# Fitting a minibinder to the strand and helix of a STAS domain

The surface covered by this 71-residue minibinder lies on a bacterial STAS domain-containing protein, where the target's first β-strand runs beside an α-helix. Hydrophobic side chains sit between the two, bordered by charged and polar ones.

Target sequence: MKTQFKKVGDTIVVSMDGKLDFETQLPLREDLNRLINKTKSDSTPKKIIFNLENLDFVGSSGISSFVQTLKEFSNNASTKPRYCNVKSEFRRVMKAFEETEIFEFYDNEDRARKSFDQ

Starting binder sequence: MKIKEIEVSEVNGDLVVEFITENGETYFVFAPSPSFFDFPVEFFSPEEAYREARELAEKNGYTFIIRRENQ

Folding the sequences together gives this model.
Amino acid sequence: MKTQFKKVGDTIVVSMDGKLDFETQLPLREDLNRLINKTKSDSTPKKIIFNLENLDFVGSSGISSFVQTLKEFSNNASTKPRYCNVKSEFRRVMKAFEETEIFEFYDNEDRARKSFDQ
Amino acid sequence: MKIKEIEVSEVNGDLVVEFITENGETYFVFAPSPSFFDFPVEFFSPEEAYREARELAEKNGYTFIIRRENQ
Repeated sequence: MKTQFKKVGDTIVVSMDGKLDFETQLPLREDLNRLINKTKSDSTPKKIIFNLENLDFVGSSGISSFVQTLKEFSNNASTKPRYCNVKSEFRRVMKAFEETEIFEFYDNEDRARKSFDQ
Repeated sequence: MKIKEIEVSEVNGDLVVEFITENGETYFVFAPSPSFFDFPVEFFSPEEAYREARELAEKNGYTFIIRRENQ
């Protein structure tokens, strides 16, 4: 699994590509912690969008770890992250592991970006 | 996507490799980290990240920049 970061203005788009399982989510957790540390030094809060268009879940053990990783990120982020291009079956699974309301789903990246203007 | 420059810097003890496009977009990865989507670059250590990023820039004719230590 590969993670890409794209900066556009005050927004960082995090794209995930490949298969997510227990082993592949560990590097993601490290990269997200580094992103938090990188953005803490900024005077302007960063808007975060997760684009999951190319993400494929493999097995159930990776899902709970993935949700926990995103929960920790959300607790440390200065703004509430948005999620886009999430397949409906993955939305359902992510919501099932959600203990608190951390996921805001949007159909695409443009709609997720516009959500910060409200 | 056409890359114009590659910048390597250290931020809070993490090495960041940034790819700046001709139209102003910036993509980045942390080192050591999985490779960037459009670049078959894998980093196992900060030293390897510097070397690989420089070699990539030289091979493709990109501008290569090293930022001084963050203060």

All structures and effects described here came from a structure prediction model, and real binding may differ. Each round mutated the best design so far, the incumbent, and was compared with it. Mutations were carried forward only when the variant became the new incumbent.

## The helix face and the start of the target strand

Round 1 combined D14Q/F37S. Binder D14, on the second strand, had formed a salt bridge with target R34, while F37, in a loop, lay against target Q4. The pair was predicted to strengthen binding and became the incumbent. Q14 hydrogen-bonded to R34, S37 only grazed target K2, and binder D38 gained a hydrogen bond to Q4. A neutral amide evidently could serve beside the arginine, though neither mutation can be credited alone.

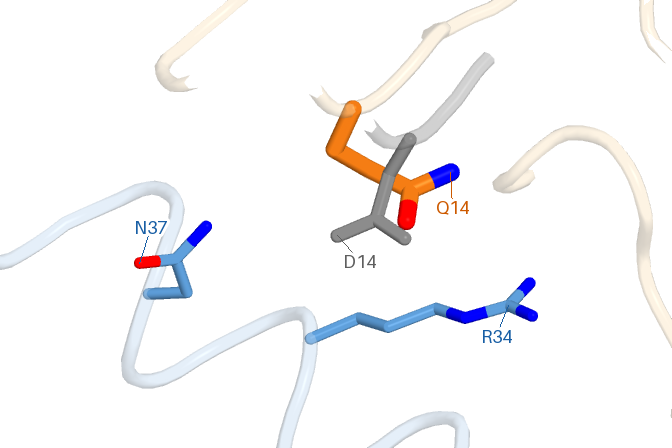
D14Q is shown near target R34 and N37, with the old side chain gray, the new one orange and target residues blue. Each close-up shows one of several predicted models, with close polar atoms joined by dashes; the text counts only contacts that most of the models share.

Round 2 introduced Q14R/P34L/S37I/D38N. In the binder, Q14 and D38 had hydrogen-bonded to target R34 and Q4, S37 had brushed K2, and P34 had no lasting contact. The calculation strongly disfavored the set, and the binder could no longer be placed reliably. Repulsion between the new arginine and target R34 is one possible cause.

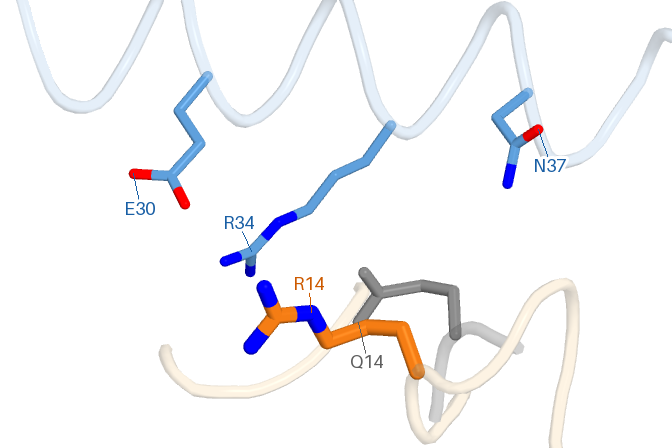
Q14R is overlaid on the earlier pose near target E30, R34 and N37.

In round 3, Y27L replaced a tyrosine on the binder's third strand that rested against target Q4 and K6. It was predicted to weaken binding greatly. No dependable binding mode remained, suggesting that those long target side chains need the broad, flat support of an aromatic ring.

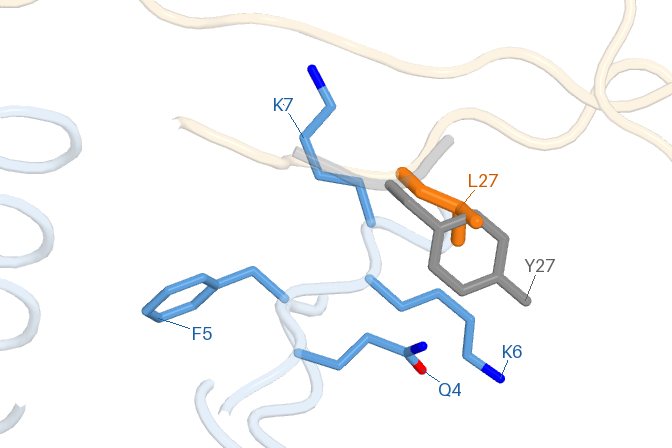
Y27L is overlaid on the earlier pose beside target Q4 through K7.

E18D/D38E, in round 4, altered the lengths of binder acids that had a salt bridge to target K7 and a hydrogen bond to Q4, respectively. The exchange was predicted to be neutral. Both interactions survived, so their reach appeared flexible, and new hydrogen bonds from binder Q14 to the target helix brought no net benefit.

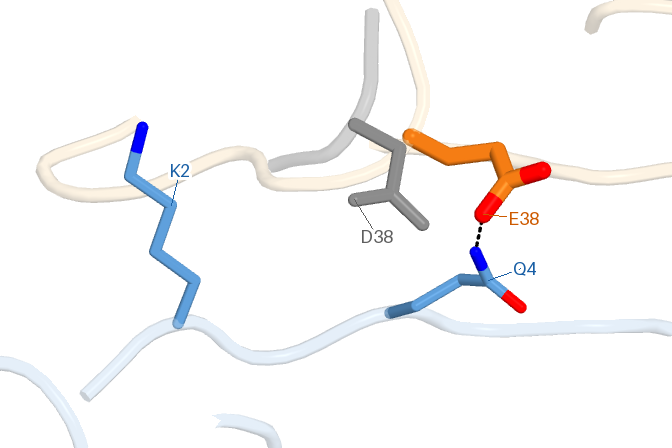
D38E is shown with target K2 and Q4.

Round 5 tried Q14E/F36L, changing the binder glutamine bonded to target R34 and a loop phenylalanine that skimmed K2 and T3. This was computed to be unfavorable. E14 restored a salt bridge with R34, while L36 kept only a faint contact with T3. Either the added charge did not help or the smaller loop residue outweighed it.

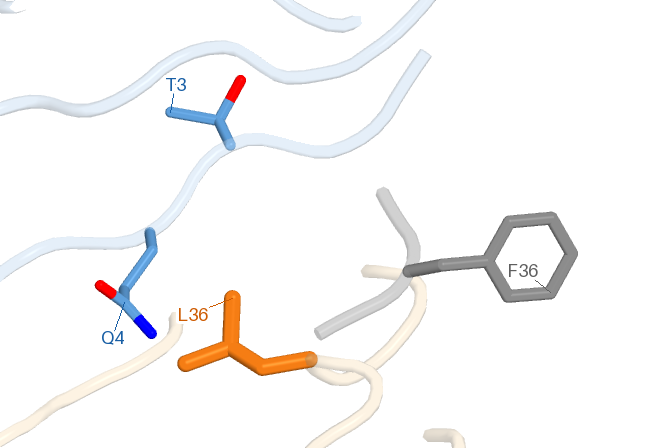
The two sides of F36L are superposed near target T3 and Q4.

## The rim of the interface

Round 6 brought E18N/N23D/A31V/V41P. Binder E18 had paired with target K7, A31 had lightly touched R34, and N23 and V41 had no regular partners. The combination was predicted to be highly beneficial and became the incumbent.

N18 gave up the salt bridge, V31 still only grazed R34, and D23 and P41 stayed clear of the target. Elsewhere, binder E25 met target V8 and binder P34 settled against the helix, while F28 lost contact with target K7 and L35, and D38 its bond to Q4. These contacts do not readily explain the gain. Valine and proline restrict backbone motion and may have helped hold the binder's loops in shape.

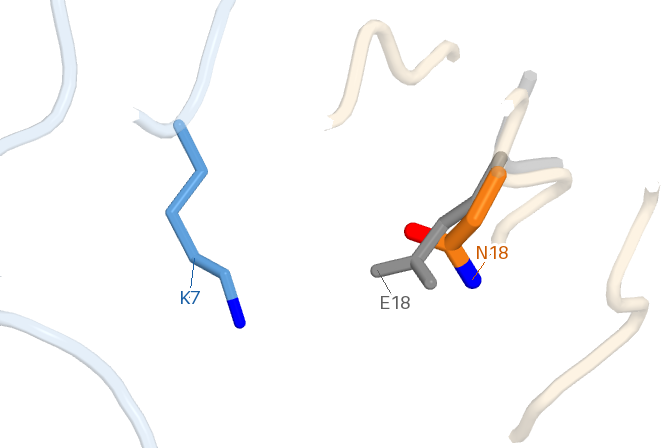
E18N is shown beside target K7.

## The paired strands and the neighboring loop

Round 7 tested Y27L/F28Y/P34R/F36E. Binder Y27 had leaned on target Q4 and K6, and F28 had paired backbones with F5 while contacting F5, I12 and K38. Binder P34 had lain along the helix, and F36 had touched K2 and bonded to the backbone of T3. The result was computed to be very unfavorable, with no trustworthy placement of the binder. Y27L had done as much alone, so little can be concluded about the others.

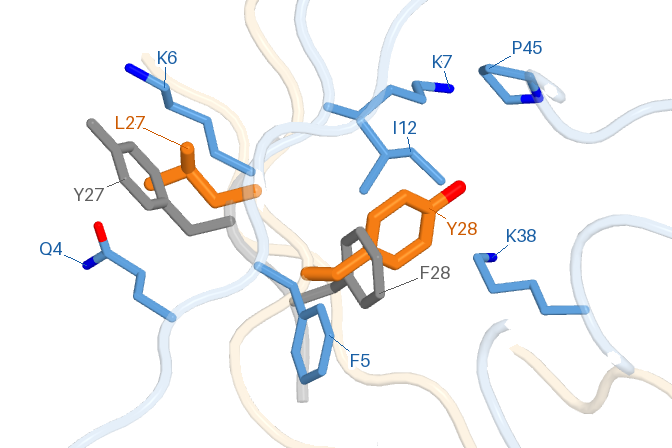
F28Y and Y27L are overlaid on the earlier pose near target Q4 through K7, I12 and K38.

Q14E/P32T/S35A/D38E followed in round 8. Binder Q14 had rested on target R34, the backbone of P32 had hydrogen-bonded to that arginine, S35 had bonded to D31, and D38 had a salt bridge to K2. Predicted binding weakened sharply. Although E14 formed a salt bridge with R34, T32 hardly reached it, A35 and E38 lost their partners, and binder P34 lost most of its helix contacts. Removing the serine hydroxyl and the rigid proline plausibly loosened the loop.

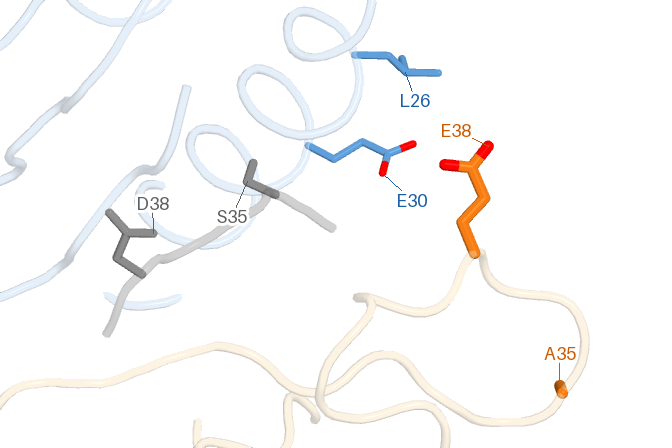
The old and new side chains of S35A and D38E are superposed near target L26 and E30.

Round 9 made V11Y/Y27D/F28M/P32Y. Binder V11 had contacted target K38, Y27 and F28 had lined the target strand, and P32 had bonded to R34. The calculation heavily disfavored the variant and found no convincing complex. Losing the neighboring rings from the pairing strand is a likely contributor.

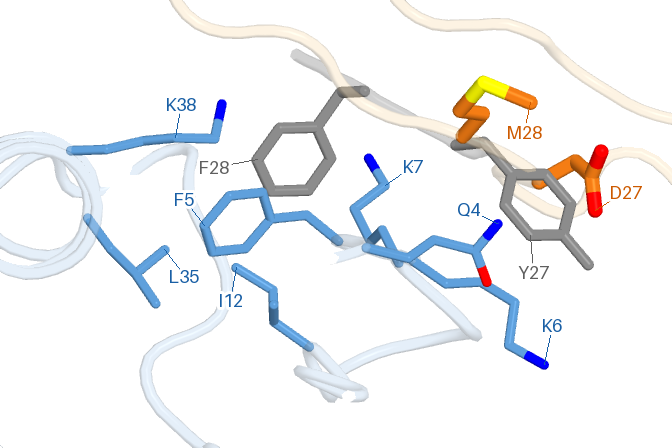
F28M and Y27D are overlaid on the earlier pose near target Q4 through K7, I12, L35 and K38.

Round 10 changed only the binder glutamine lying against target R34, with Q14F. This was predicted to be strongly deleterious. The ring reached both R34 and N37, but binder P34 drew away from target E30 and R34, and S35 lost its backbone bond to D31. The bulky side chain may have won local contact at the cost of the loop's fit.

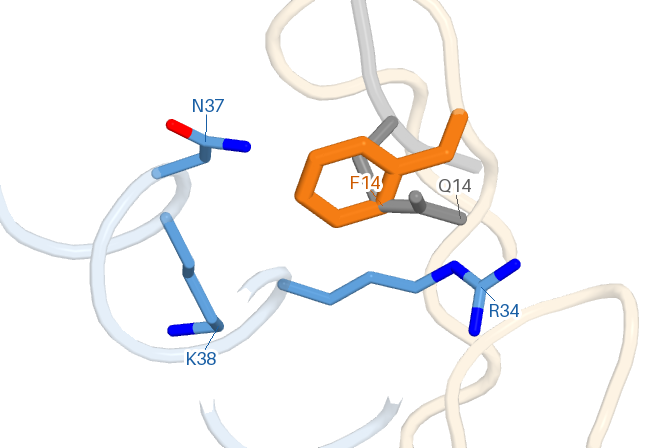
Q14F is shown with target R34, N37 and K38.

In round 11 the mutations were N12V/F36L/D38Y/F39Y. Binder N12 had hydrogen-bonded to the backbone of target N37, while F36, D38 and F39 had held T3, K2 and Q4 through polar interactions. The set was computed to be markedly unfavorable. V12, L36 and Y39 made only glancing contacts, and Y38 lay against K2 without a salt bridge. Losing anchors on both helix and strand probably mattered.

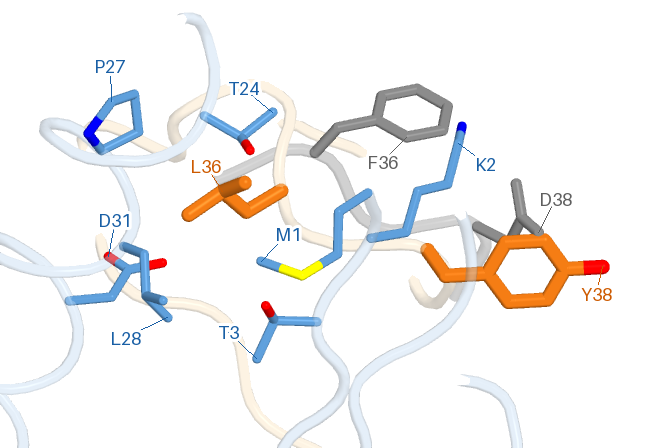
F36L and D38Y are shown near target M1 through T3, P27 and D31.

Round 12 combined T26L/Y27P/F30Y/D38N. Binder T26 had paired backbones with target K7, Y27 had covered Q4 and K6, F30 had nestled among F5, R34, L35 and K38, and D38 had paired with K2. A large loss of binding was predicted, and the binder's position became uncertain. Proline lacks a backbone NH and suits strands poorly, making Y27P one suspect.

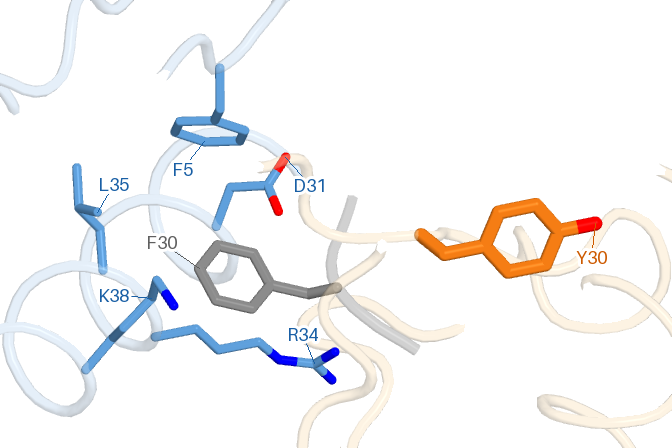
F30Y is overlaid on the earlier pose among target F5, D31, R34, L35 and K38.

## The loop across the target's helix and strand

Round 13 made the single mutation P34L, at a binder proline touching target P27, E30, D31 and R34. The calculation favored it, and it became the incumbent. Leucine kept these contacts except for D31. Meanwhile binder N12 added a backbone bond to target N37, V16 met K38, and F28 regained L35. The longer nonpolar side chain may have seated the binder better along the helix. Its presence in round 2 suggests that the loss there came from the accompanying mutations or the earlier background.

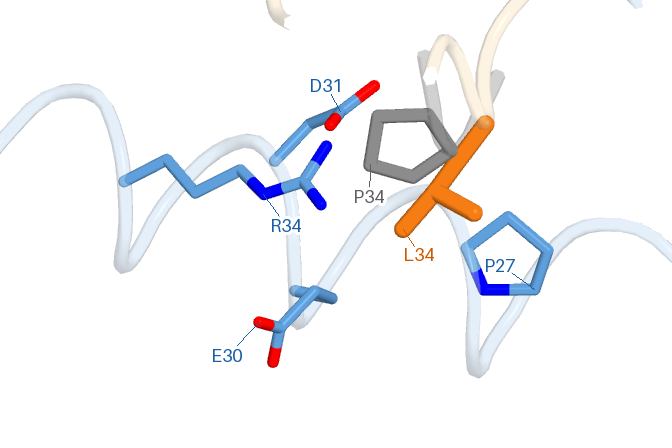
P34L is shown with target P27, E30, D31 and R34.

D38E, in round 14, lengthened the binder acid paired with target K2. Predicted binding was essentially unchanged. The salt bridge persisted, presumably because the flexible lysine could meet either acid.

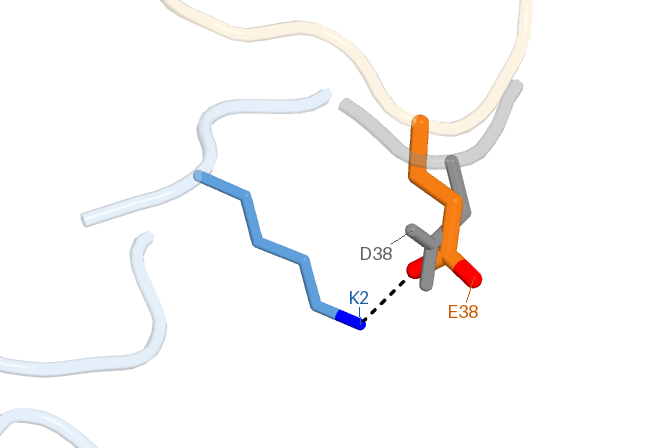
D38E is shown beside target K2.

## The groove and its borders

Round 15 tested V11Y/F30D. Binder V11 had skimmed target N37, K38 and S41, whereas F30 had sat among F5, D31, R34, L35 and K38. The pair was predicted to be severely deleterious, leaving no credible docked arrangement. A carboxylate would be costly to bury beside F5 and L35, although V11Y may also have contributed.

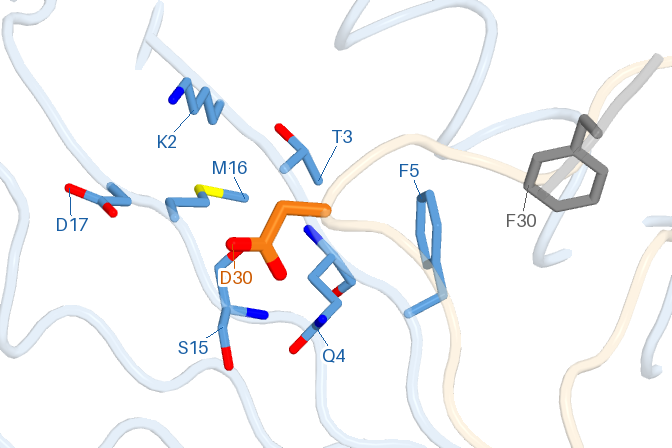
F30D is overlaid on the earlier pose near target K2 through F5 and S15 through D17.

Round 16 rewrote the binder's third strand with E25L/Y27L/F28L/F30W. E25 had touched target V8, Y27 had lain against Q4 and K6, and F28 and F30 had filled the groove around F5 and L35. This was strongly disfavored by the calculation, which could not settle on a complex. Hydrophobic character alone seemed insufficient, though Y27L again clouded the interpretation.

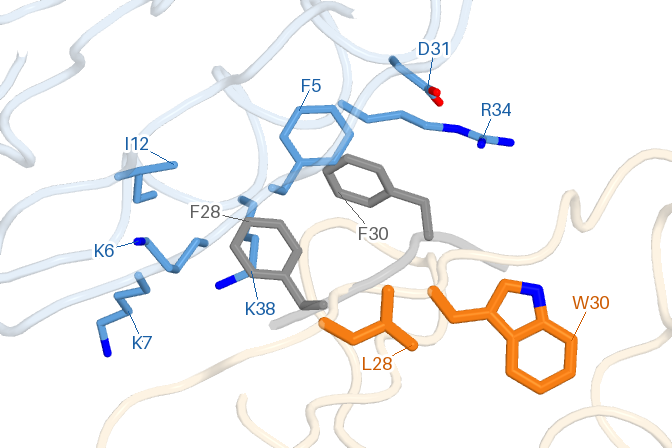
F28L and F30W are overlaid on the earlier pose near target F5, I12, R34 and K38.

In round 17, F28Y/F30L changed just the binder phenylalanines that shared target F5, L35 and K38. Binding was predicted to weaken drastically, and no reliable pose emerged. The added hydroxyl may have suited the nonpolar groove poorly, or leucine may have underfilled it.

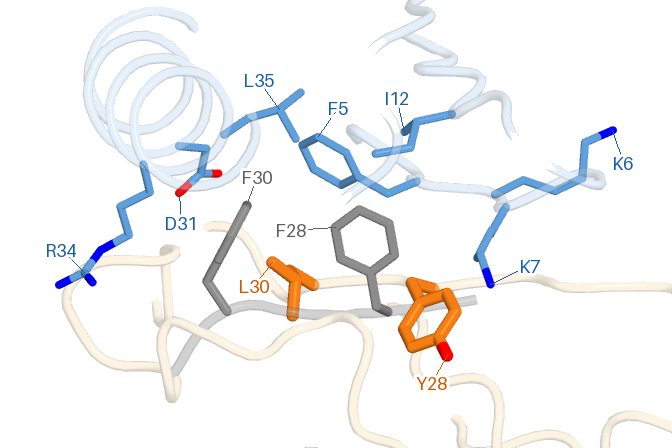
F28Y and F30L are shown near target F5, I12, R34 and L35.

S37T/F39Q came in round 18. Binder S37 had brushed target K2 through Q4, and the backbone of F39 had bonded to Q4. The pair was computed to be highly unfavorable. T37 made only light contacts and Q39 none that lasted, while binder S35, F36 and D38 lost bonds to target D31, T3 and K2. These side chains may therefore shape the loop so that its neighbors can reach the target.

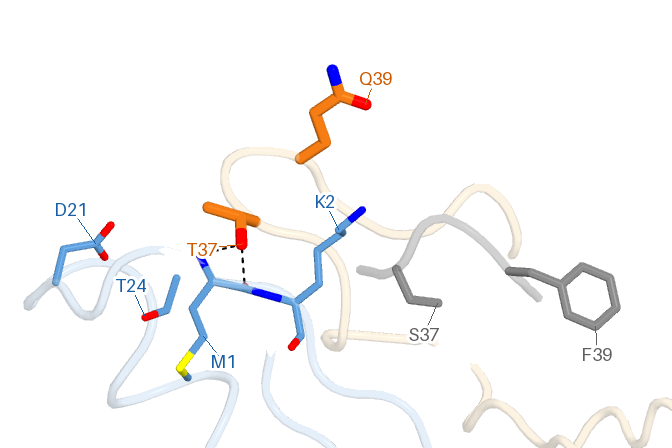
The old and new side chains of S37T and F39Q are superposed near target M1, K2, D21 and T24.

Round 19 applied V16N/Y27N/F28L/S35D. Binder V16 had contacted target K38, Y27 and F28 had lain along the target strand, and S35 had hydrogen-bonded to D31. The variant was predicted to be very deleterious and could not be positioned with confidence. Besides removing aromatic rings, it put an acid where target D31 would likely repel it.

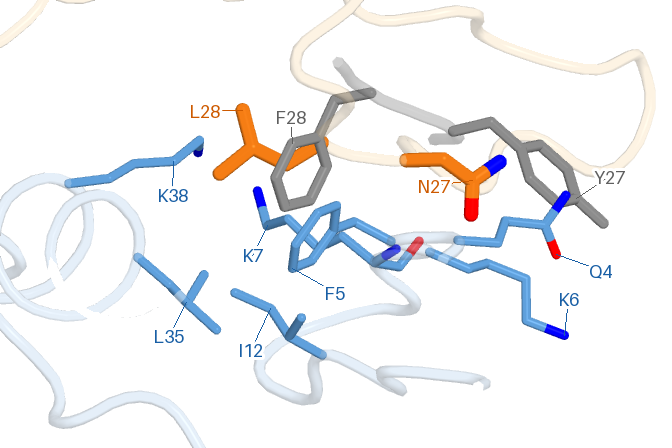
F28L and Y27N are overlaid on the earlier pose near target Q4 through K7, I12, L35 and K38.

## What this surface asks of a binder

The best design was the round 13 incumbent, carrying D14Q/E18N/N23D/A31V/P34L/F37S/V41P. It had a confidently modelled interface and was predicted to bind far better than the starting design.

Final binder sequence: MKIKEIEVSEVNGQLVVNFITEDGETYFVFVPSLSFSDFPPEFFSPEEAYREARELAEKNGYTFIIRRENQ

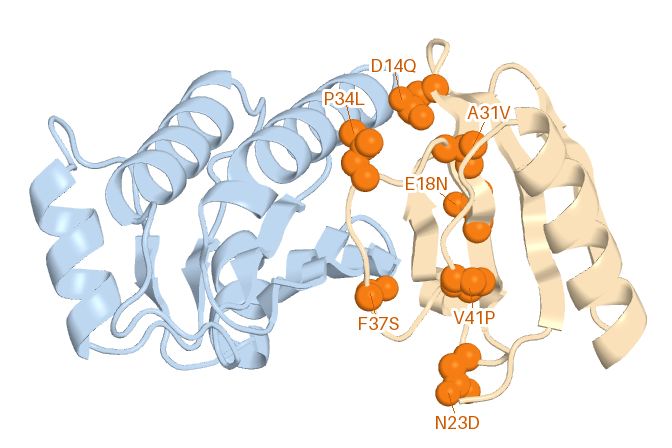
The final complex is shown with the target pale blue, the binder pale orange and side chains that differ from the start as orange spheres.

The predictions favor a binder strand that pairs with target K7 and F5 through the backbones of T26 and F28. Binder Y27 should cover target Q4 and K6, with F28 and F30 filling the groove around F5, I12 and L35. Every variant that altered these rings lost its modelled pose, although only Y27 was tested alone.

Along the helix, the calculations favor glutamine at binder position 14 beside target R34, and leucine at 34 against target P27, E30 and R34. They also support keeping binder N12 for target N37, S35 for D31, and either acid at 38 for K2. The loop should preserve the backbone bonds from binder P32, F36 and F39 to target R34, T3 and Q4.

The predictions argue against a bulky ring at binder position 14, smaller or more polar replacements for the central aromatics, and changes that disturb the loop. Salt bridges alone were a poor guide, since both the one from position 14 and the one from position 18 disappeared in rounds that improved predicted binding.